# Substitutions in an antibody Fv against a HicB-like antitoxin

The target was a Bacillota protein containing a HicB-like antitoxin domain, and the sequence used may represent a single domain. Its site spanned strands, loops and a helical face, mixing nonpolar patches with many acidic side chains.

Target sequence: MKKDCYVYPAIFTYEDDGISVEFPDLPGCLTCADTTEEAIKMAKEALGLHLYGIEEENETLPVASNIRDLSLEKNQIPILIDIEF

Starting Fv: VH: EVQLVQSGAEVKKPGASVKVSCKASGYTFTKYIIHWVRQAPGQGLEWIGGISLRAGVPKYRQKFQGRVTMTADTSTSTVYMELSSLRSEDTAVYYCARLAKRLGYRKFMLALDVWGQGTLVTVSS VL: DVQVTQSPSSLSASVGDRVTITCRSSQSLLNVDGNNFLSWYLHKPGKAPQLLIYEASSRESGVPDRFSGSGSGTDFTLTISSLQPEDFATYYCMQYYFVLYTFGQGTKVEIK

A model of the two together, with the target as the first chain:
Amino acid sequence: MKKDCYVYPAIFTYEDDGISVEFPDLPGCLTCADTTEEAIKMAKEALGLHLYGIEEENETLPVASNIRDLSLEKNQIPILIDIEF
Amino acid sequence: EVQLVQSGAEVKKPGASVKVSCKASGYTFTKYIIHWVRQAPGQGLEWIGGISLRAGVPKYRQKFQGRVTMTADTSTSTVYMELSSLRSEDTAVYYCARLAKRLGYRKFMLALDVWGQGTLVTVSS
Amino acid sequence: DVQVTQSPSSLSASVGDRVTITCRSSQSLLNVDGNNFLSWYLHKPGKAPQLLIYEASSRESGVPDRFSGSGSGTDFTLTISSLQPEDFATYYCMQYYFVLYTFGQGTKVEIK
């Protein structure tokens, strides 16, 4: 990795049975958790693994979306997820 | 019922542009990504690109970069794909498809589950 | 680009045969939760493609039990346990773990 820090917005979806996490800029980068604290931890792990795989293929990382431009449902919260390598 | 309905067949000359529409219904339009896939005669399925409606940012396969533009109109729940500088090898059936995002507890469904009917684009002299 | 390669490119089989199609990815498609982000599609001329299997092994609703998916990481298999006349089609795998999605080249299944 030539860059040490990456930030992408995640969307946390709160349901009766847990929290689902997705990254609008990384459609395959998904995880889930039972609590918000766990979801943040899992989001960082998922993001790190996903970006590592993209870098291994020598592909250009997507430009992160502006969190203010995201379309959200009532049960969704946008959260910026940062990761350092 | 979740549906994707595409615009009708097009016949174009080399060098022209084509704009195919894909109208979505039966689901929350901005919650999903719409992808475009084509099949040329005698060829396999080829992913062209997709547009994340949450972010409004399209992604294109490098082969199409500079010739393809994907846009969306949230007021009509419609996605558009415009392909310019058409060549004979762009003759294909063009499909829009929804990337399914049924995110439940410990269960993910992330696949192209609903497809439009296809739009034949013919590029001939 | 992440490449996915199918084998074989085509095959001929009889009704009732067991058919196996493989798909190999140049990068692991396994996420942090243990899900494999590979899907299988059936495509007949003149029709839209149809989703068969998602997340390597999960059968889509309405897909007959004779279709099954297996594999993990880089190596995946679609199996048709007892081939039926309506199964004449071209089958595609697709990776959707990385942003630039990739279809395999396709496997044409012909009924003898």

All structures here were modelled, so every effect on binding is a prediction rather than a measurement. HC and LC mark the binder's heavy and light chain residues, numbered sequentially along each chain; all other residues are the target's. Each design was made from, and compared with, the best one so far, called the template.

## LC L30Y/Y96R

LC L30 lay at the edge of target L49, and LC Y96 grazed target G28. With tyrosine and arginine in their places, predicted binding was weaker, and the starting Fv remained the template. The complex could not be modelled reliably, leaving the cause unknown.

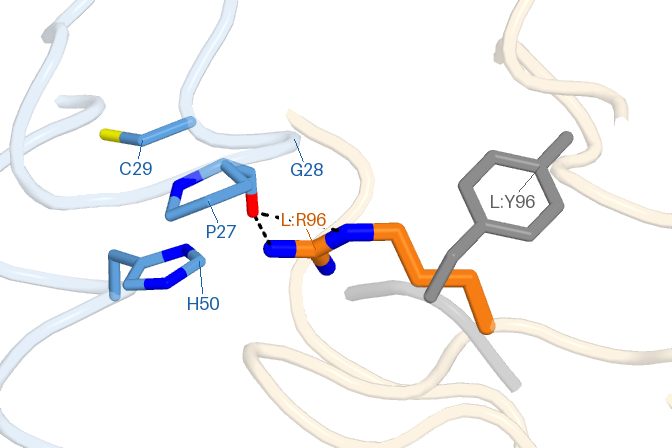
LC Y96R, with the old side chain in gray, the new one in orange, and target P27, G28, C29 and H50 in blue. In every panel, a dashed line is a polar contact in that particular model; the description keeps to bonds found in a majority of the models.

## HC L103F/LC Y97M

HC L103 rested against target E22 and L30, while LC Y97 touched G28 and H50 and hydrogen-bonded to H50 through its backbone. Predicted affinity stayed about level, and the pair was not kept. The phenylalanine retained the leucine's partners, and the methionine moved to target L49 while preserving the backbone bond, which needs no particular side chain.

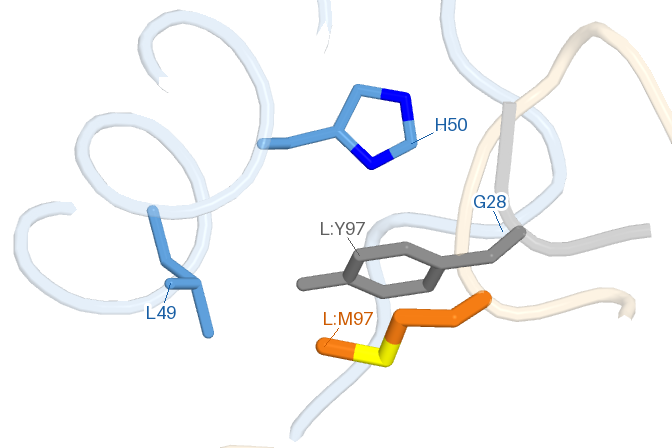
LC Y97M beside target G28, L49 and H50.

## LC L30F/Y97W

This design enlarged both LC L30, near target L49, and LC Y97, against G28 and H50. It was inferior by the score and was dropped. Crowding is conceivable, but there was no dependable pose in which to check it.

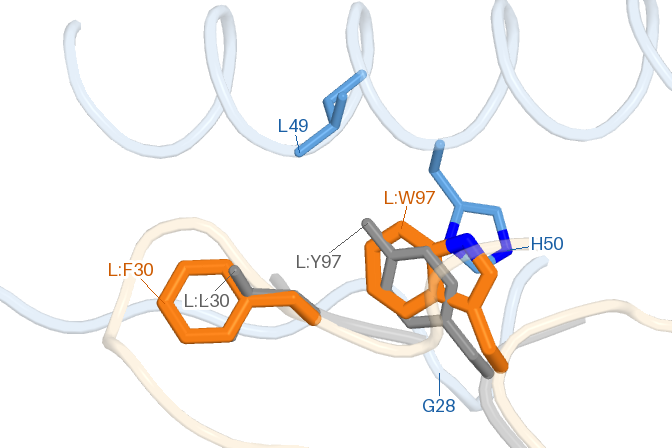
LC L30F/Y97W with target G28, L49 and H50.

## LC D33S

LC D33, in CDR-L1, sat against target T31 and hydrogen-bonded to it. Shortening it to serine was predicted to weaken binding, so aspartate stayed. The new pose was uncertain, but serine may lack the reach or charge to replace that interaction.

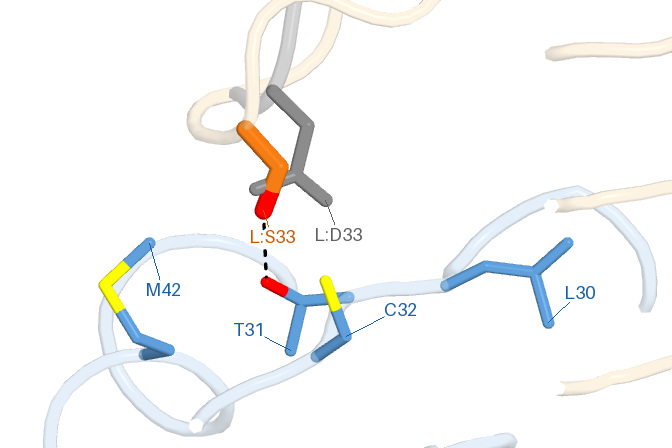
LC D33S near target L30, T31, C32 and M42.

## LC D33Y/Y97L

Tyrosine replaced LC D33, the partner of target T31, and leucine replaced the LC Y97 ring beside G28 and H50. The modelled interaction got weaker, and the template stood. No trustworthy pose emerged. Losing the aspartate would fit the serine result, although either substitution could have been responsible.

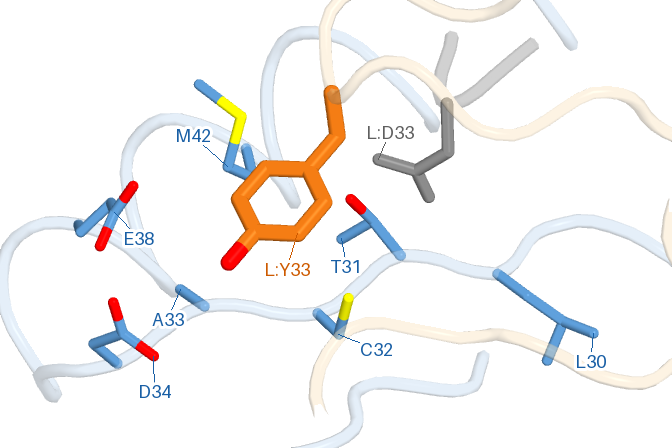
LC D33Y with nearby target residues, including T31, C32 and M42.

## HC Y105K

HC Y105, in CDR-H3, lay against target D17 and D34 and hydrogen-bonded to D34. Lysine left predicted binding much the same and was not adopted. Despite the acidic neighbours, it found no stable partner, while HC R106 gained a hydrogen bond to the target D17 backbone, perhaps offsetting the loss.

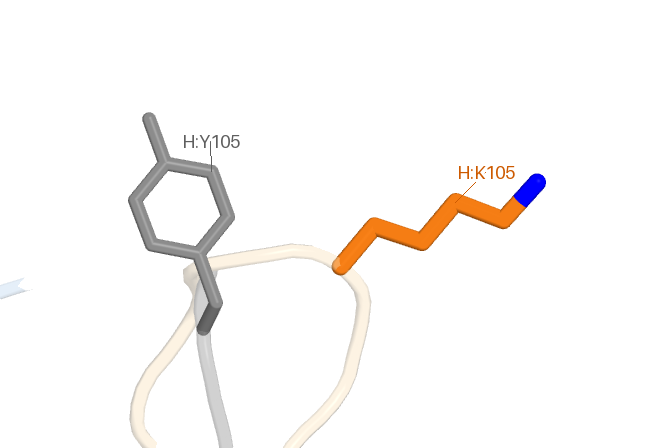
HC Y105K, with the old binder superimposed on the new pose and no target residue close enough to show.

## LC F98I

LC F98, in CDR-L3, met the target helix at G53 and I54. Predicted affinity rose with isoleucine, and this design became the template. LC I98 kept both contacts and added H50, while HC Y105 gained target C32 and LC V32 gained E45. A compact, branched side chain probably fitted this helical surface better than a broad ring.

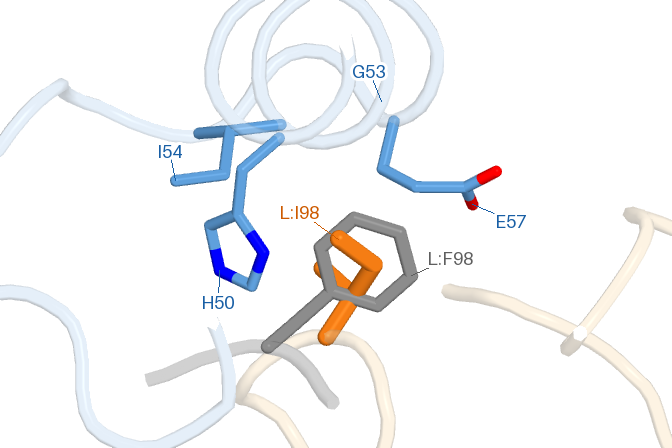
LC F98I against target H50, G53, I54 and E57.

## LC Q27V

LC Q27, in CDR-L1, hydrogen-bonded to target E57. With valine, predicted affinity fell, so glutamine was retained. Valine made no lasting contact, and LC V2 also lost its backbone bond to E57. This acidic patch appeared to favor a longer side chain able to donate hydrogen bonds.

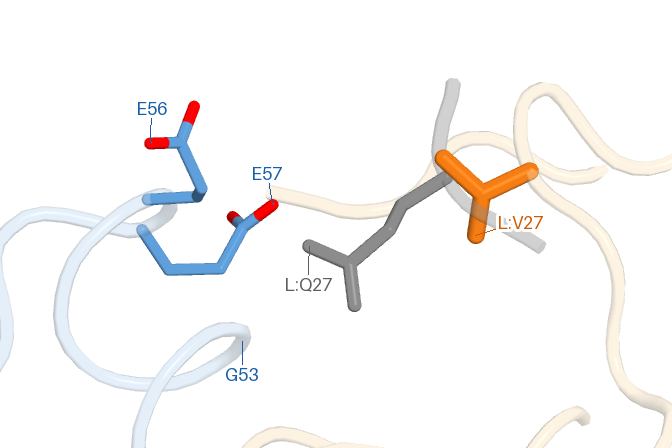
LC Q27V near target G53, E56 and E57.

## LC L100P

LC L100, in CDR-L3, leaned on target E59. Proline was predicted to strengthen binding and was carried forward. It only brushed E59, while at target D34 a salt bridge from HC R106 replaced the contacts of HC Y105. Proline restricts the backbone, so the benefit may have come from loop shape.

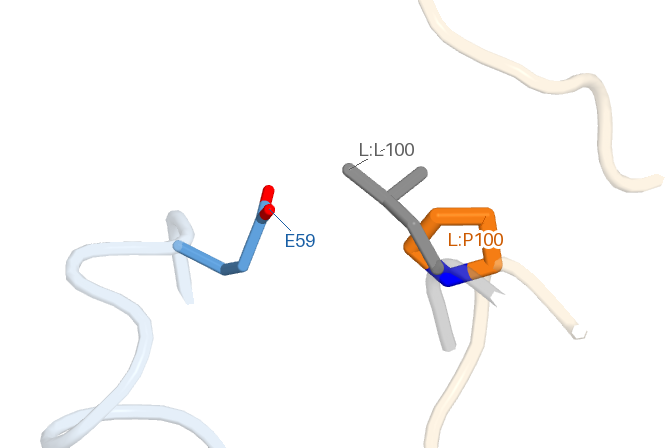
LC L100P beside target E59.

## HC I33D

HC I33, in CDR-H1, had touched target P27 in the starting Fv but had no consistent contact in the template. The aspartate design was superior by the score and took over as template. HC D33 merely grazed P27, so the contacts did not explain the gain.

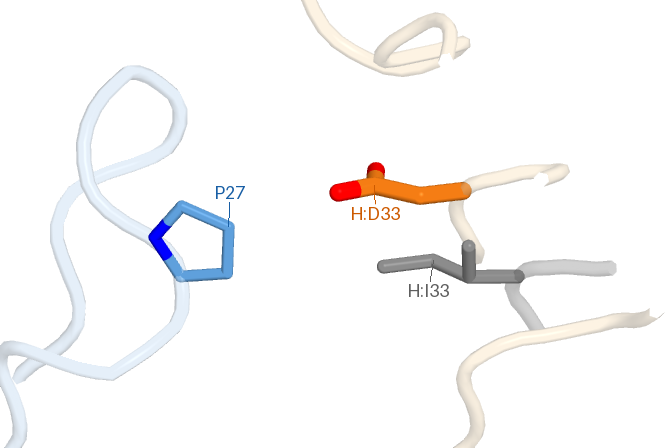
HC I33D next to target P27.

## LC Y96G/Y97F

LC Y96 skimmed target G28, and LC Y97 contacted G28 and H50, with a backbone bond to the latter. Changing them to glycine and phenylalanine made little difference to predicted affinity, and the template stayed. The glycine remained near G28, and the phenylalanine met L49 and H50 without the bond. HC R54 switched its salt bridge from target E22 to E73. Neither tyrosine seemed indispensable.

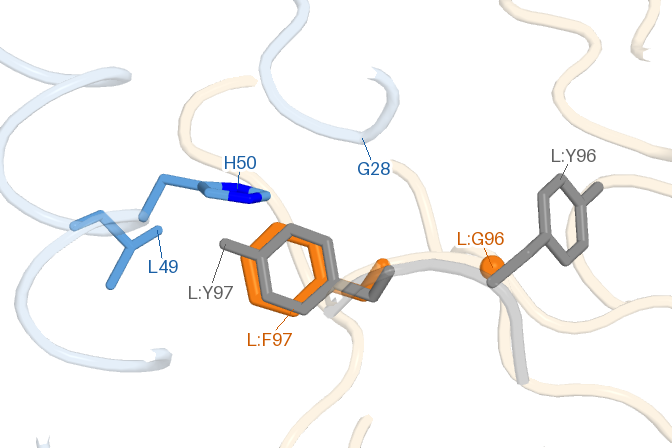
LC Y96G/Y97F with target G28, L49 and H50.

## HC A55R

HC A55, in CDR-H2, made only glancing contact with target P24, S65 and L70. The modelled interaction was about as strong with arginine, which was not kept. It lay against P24 and hydrogen-bonded to its backbone, but neighbouring HC R54 lost its bonds to target E22 and S71. Gains and losses may have cancelled.

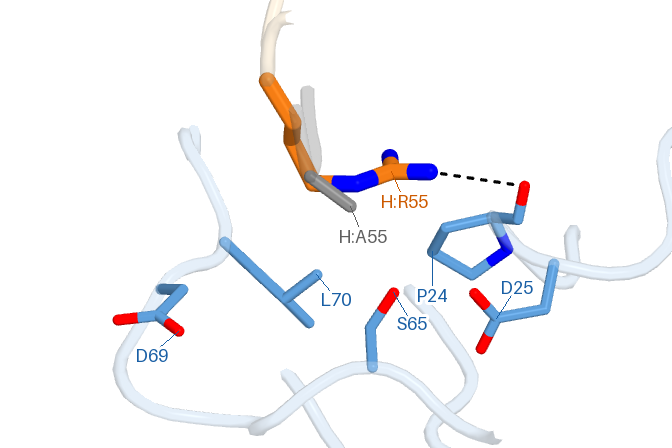
HC A55R among target P24, D25, S65, D69 and L70.

## LC P100K

LC P100 rested on target E59 in the template. With lysine there, predicted binding was far weaker, and proline stayed. Lysine did form a salt bridge with E59, but LC D1 lost its backbone bond to that residue, LC Q27 its bond to target G53, and HC L110 its contact with target L30. The charge pair probably could not repay a disturbance of the loop and its surroundings.

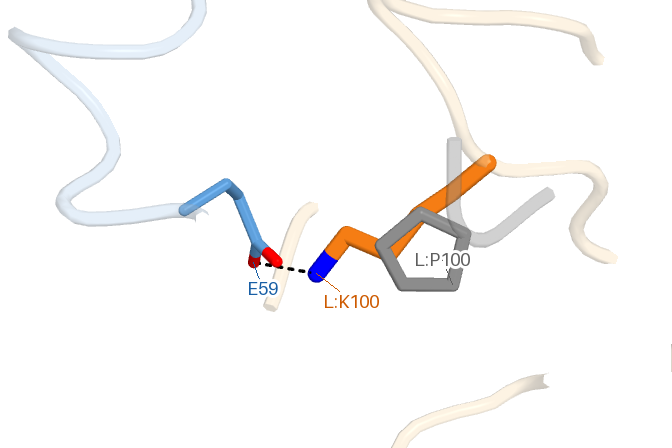
LC P100K alongside target E59.

## HC R54N

HC R54, in CDR-H2, formed a salt bridge with target E22 and a backbone-to-backbone hydrogen bond with S71. Predicted affinity hardly moved with asparagine, leaving the template unchanged. HC N54 hydrogen-bonded to the S71 backbone, and the missing salt bridge had apparently contributed little.

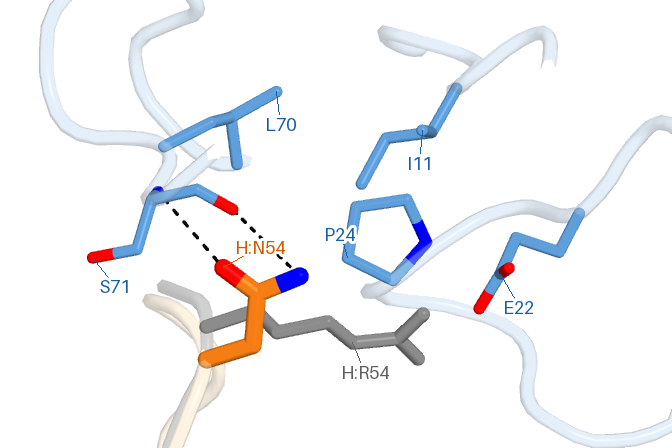
HC R54N with target I11, E22, P24, L70 and S71.

## HC L110M/LC Y96G

HC L110, in CDR-H3, contacted target L30, and LC Y96 lightly touched G28. With methionine and glycine, the modelled interaction got stronger, and both entered the template. HC M110 stretched across target P27, G28 and L30, while LC G96 stayed marginal. Flexible methionine may have followed this nonpolar patch more closely, possibly using room left by the tyrosine, but neither substitution was tested alone.

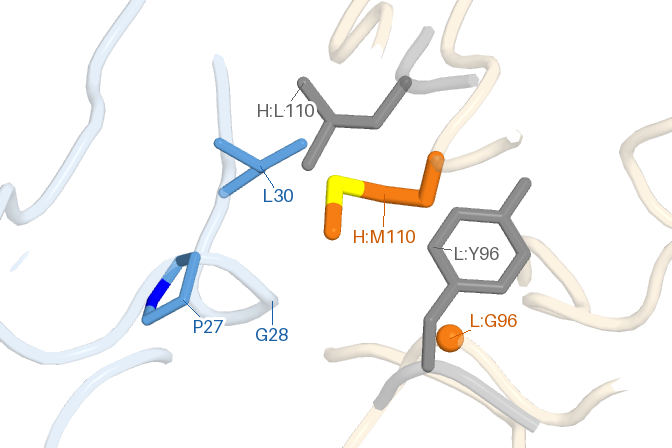
HC L110M/LC Y96G at target P27, G28 and L30.

## LC Q27R/Y101F

LC Q27 hydrogen-bonded to target E57 and the G53 backbone, while LC Y101 just reached P27 and G28. The pair of substitutions was predicted to strengthen binding and was carried forward. The arginine formed salt bridges with E56 and E57, and the phenylalanine settled against P27. Charge pairing would fit the earlier valine result, though closer nonpolar packing could also have contributed.

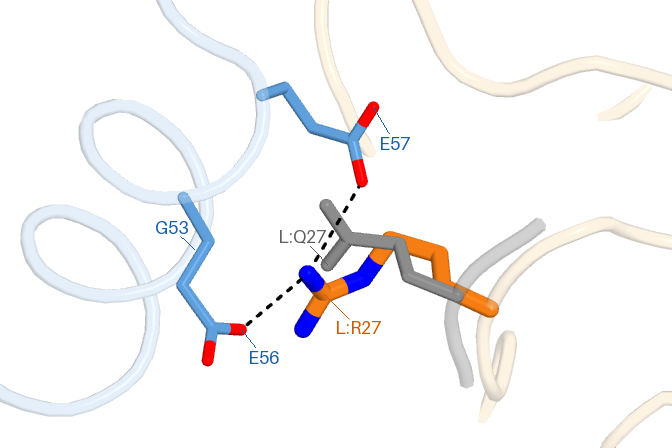
LC Q27R beside target G53, E56 and E57.

## HC M110T/LC Y97Q

HC M110 covered target P27, G28 and L30, and LC Y97 touched H50. Two smaller, polar residues left predicted binding essentially unchanged and were not adopted. Both made only faint contact, but HC R106 gained bonds to target D17 and D34, and HC F108 reached S20. These shifts may have compensated, and they cautioned against treating the methionine as essential.

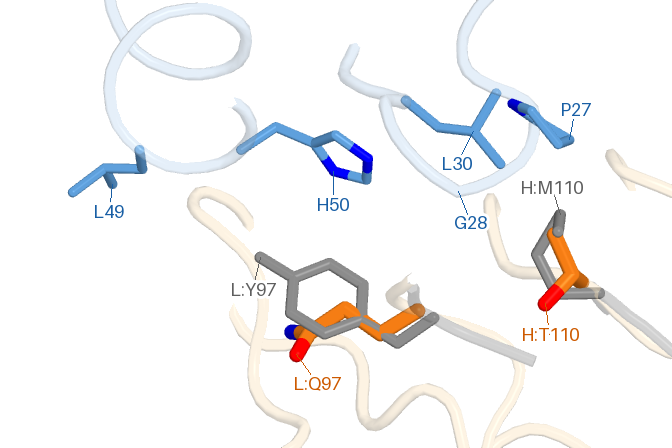
HC M110T/LC Y97Q near target P27, G28, L30, L49 and H50.

## HC V57T/R102F

HC V57, in CDR-H2, grazed target S65, while HC R102, in CDR-H3, touched and hydrogen-bonded to S20. The design was comparable by the score, so the template was retained. The threonine stayed peripheral, and the phenylalanine spread over S20, V21, E22 and L30, apparently trading a hydrogen bond for packing of similar value.

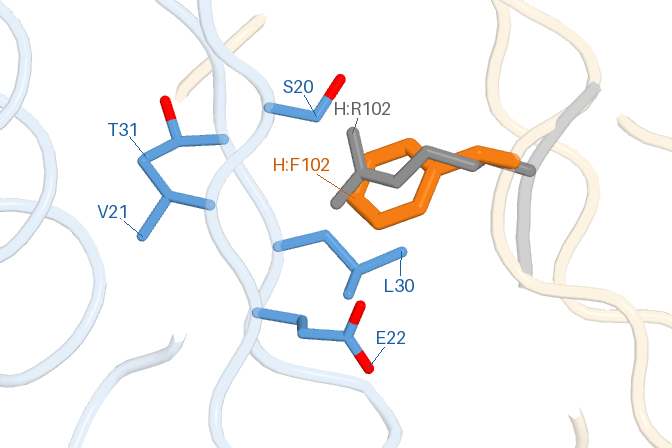
HC R102F with target S20, V21, E22, L30 and T31.

## The final design

The best design carried HC I33D/L110M and LC Q27R/Y96G/F98I/L100P/Y101F, and its predicted binding was far stronger than that of the starting Fv. Its interface was modelled with confidence.

Final Fv: VH: EVQLVQSGAEVKKPGASVKVSCKASGYTFTKYDIHWVRQAPGQGLEWIGGISLRAGVPKYRQKFQGRVTMTADTSTSTVYMELSSLRSEDTAVYYCARLAKRLGYRKFMMALDVWGQGTLVTVSS VL: DVQVTQSPSSLSASVGDRVTITCRSSRSLLNVDGNNFLSWYLHKPGKAPQLLIYEASSRESGVPDRFSGSGSGTDFTLTISSLQPEDFATYYCMQGYIVPFTFGQGTKVEIK

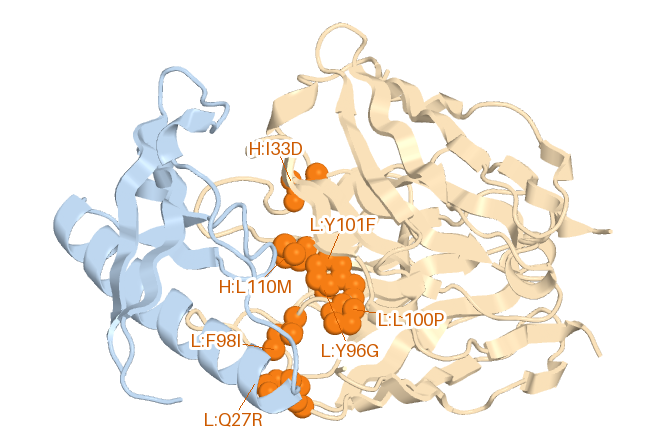
The whole final complex, with the target in pale blue, the binder in pale orange, and side chains that differ from the start as orange spheres.

## What the predictions favor

Along the target helix, the predictions favored a compact, branched hydrophobic residue at LC 98 against G53 and I54, and proline at LC 100 near E59. They also preferred a long hydrogen-bond donor at LC 27, where arginine paired with E56 and E57.

The target's P27, G28 and L30 patch was covered by nonpolar HC F108, HC M110, LC F37 and LC F101, although the substitutions there were judged only in pairs. Beside it, aspartate was favored at LC 33, facing target T31, and also at HC 33, for reasons the contacts left unclear. HC 54, 55 and 105 each tolerated a very different side chain, and LC 97 accepted several in paired designs.

The predictions argued against replacing LC D33, placing valine at LC 27 and, above all, exchanging LC P100 for lysine, even for a new salt bridge. Aromatic residues at LC 30 also deserve caution, since both designs containing one had weaker predicted binding, though each carried a second substitution.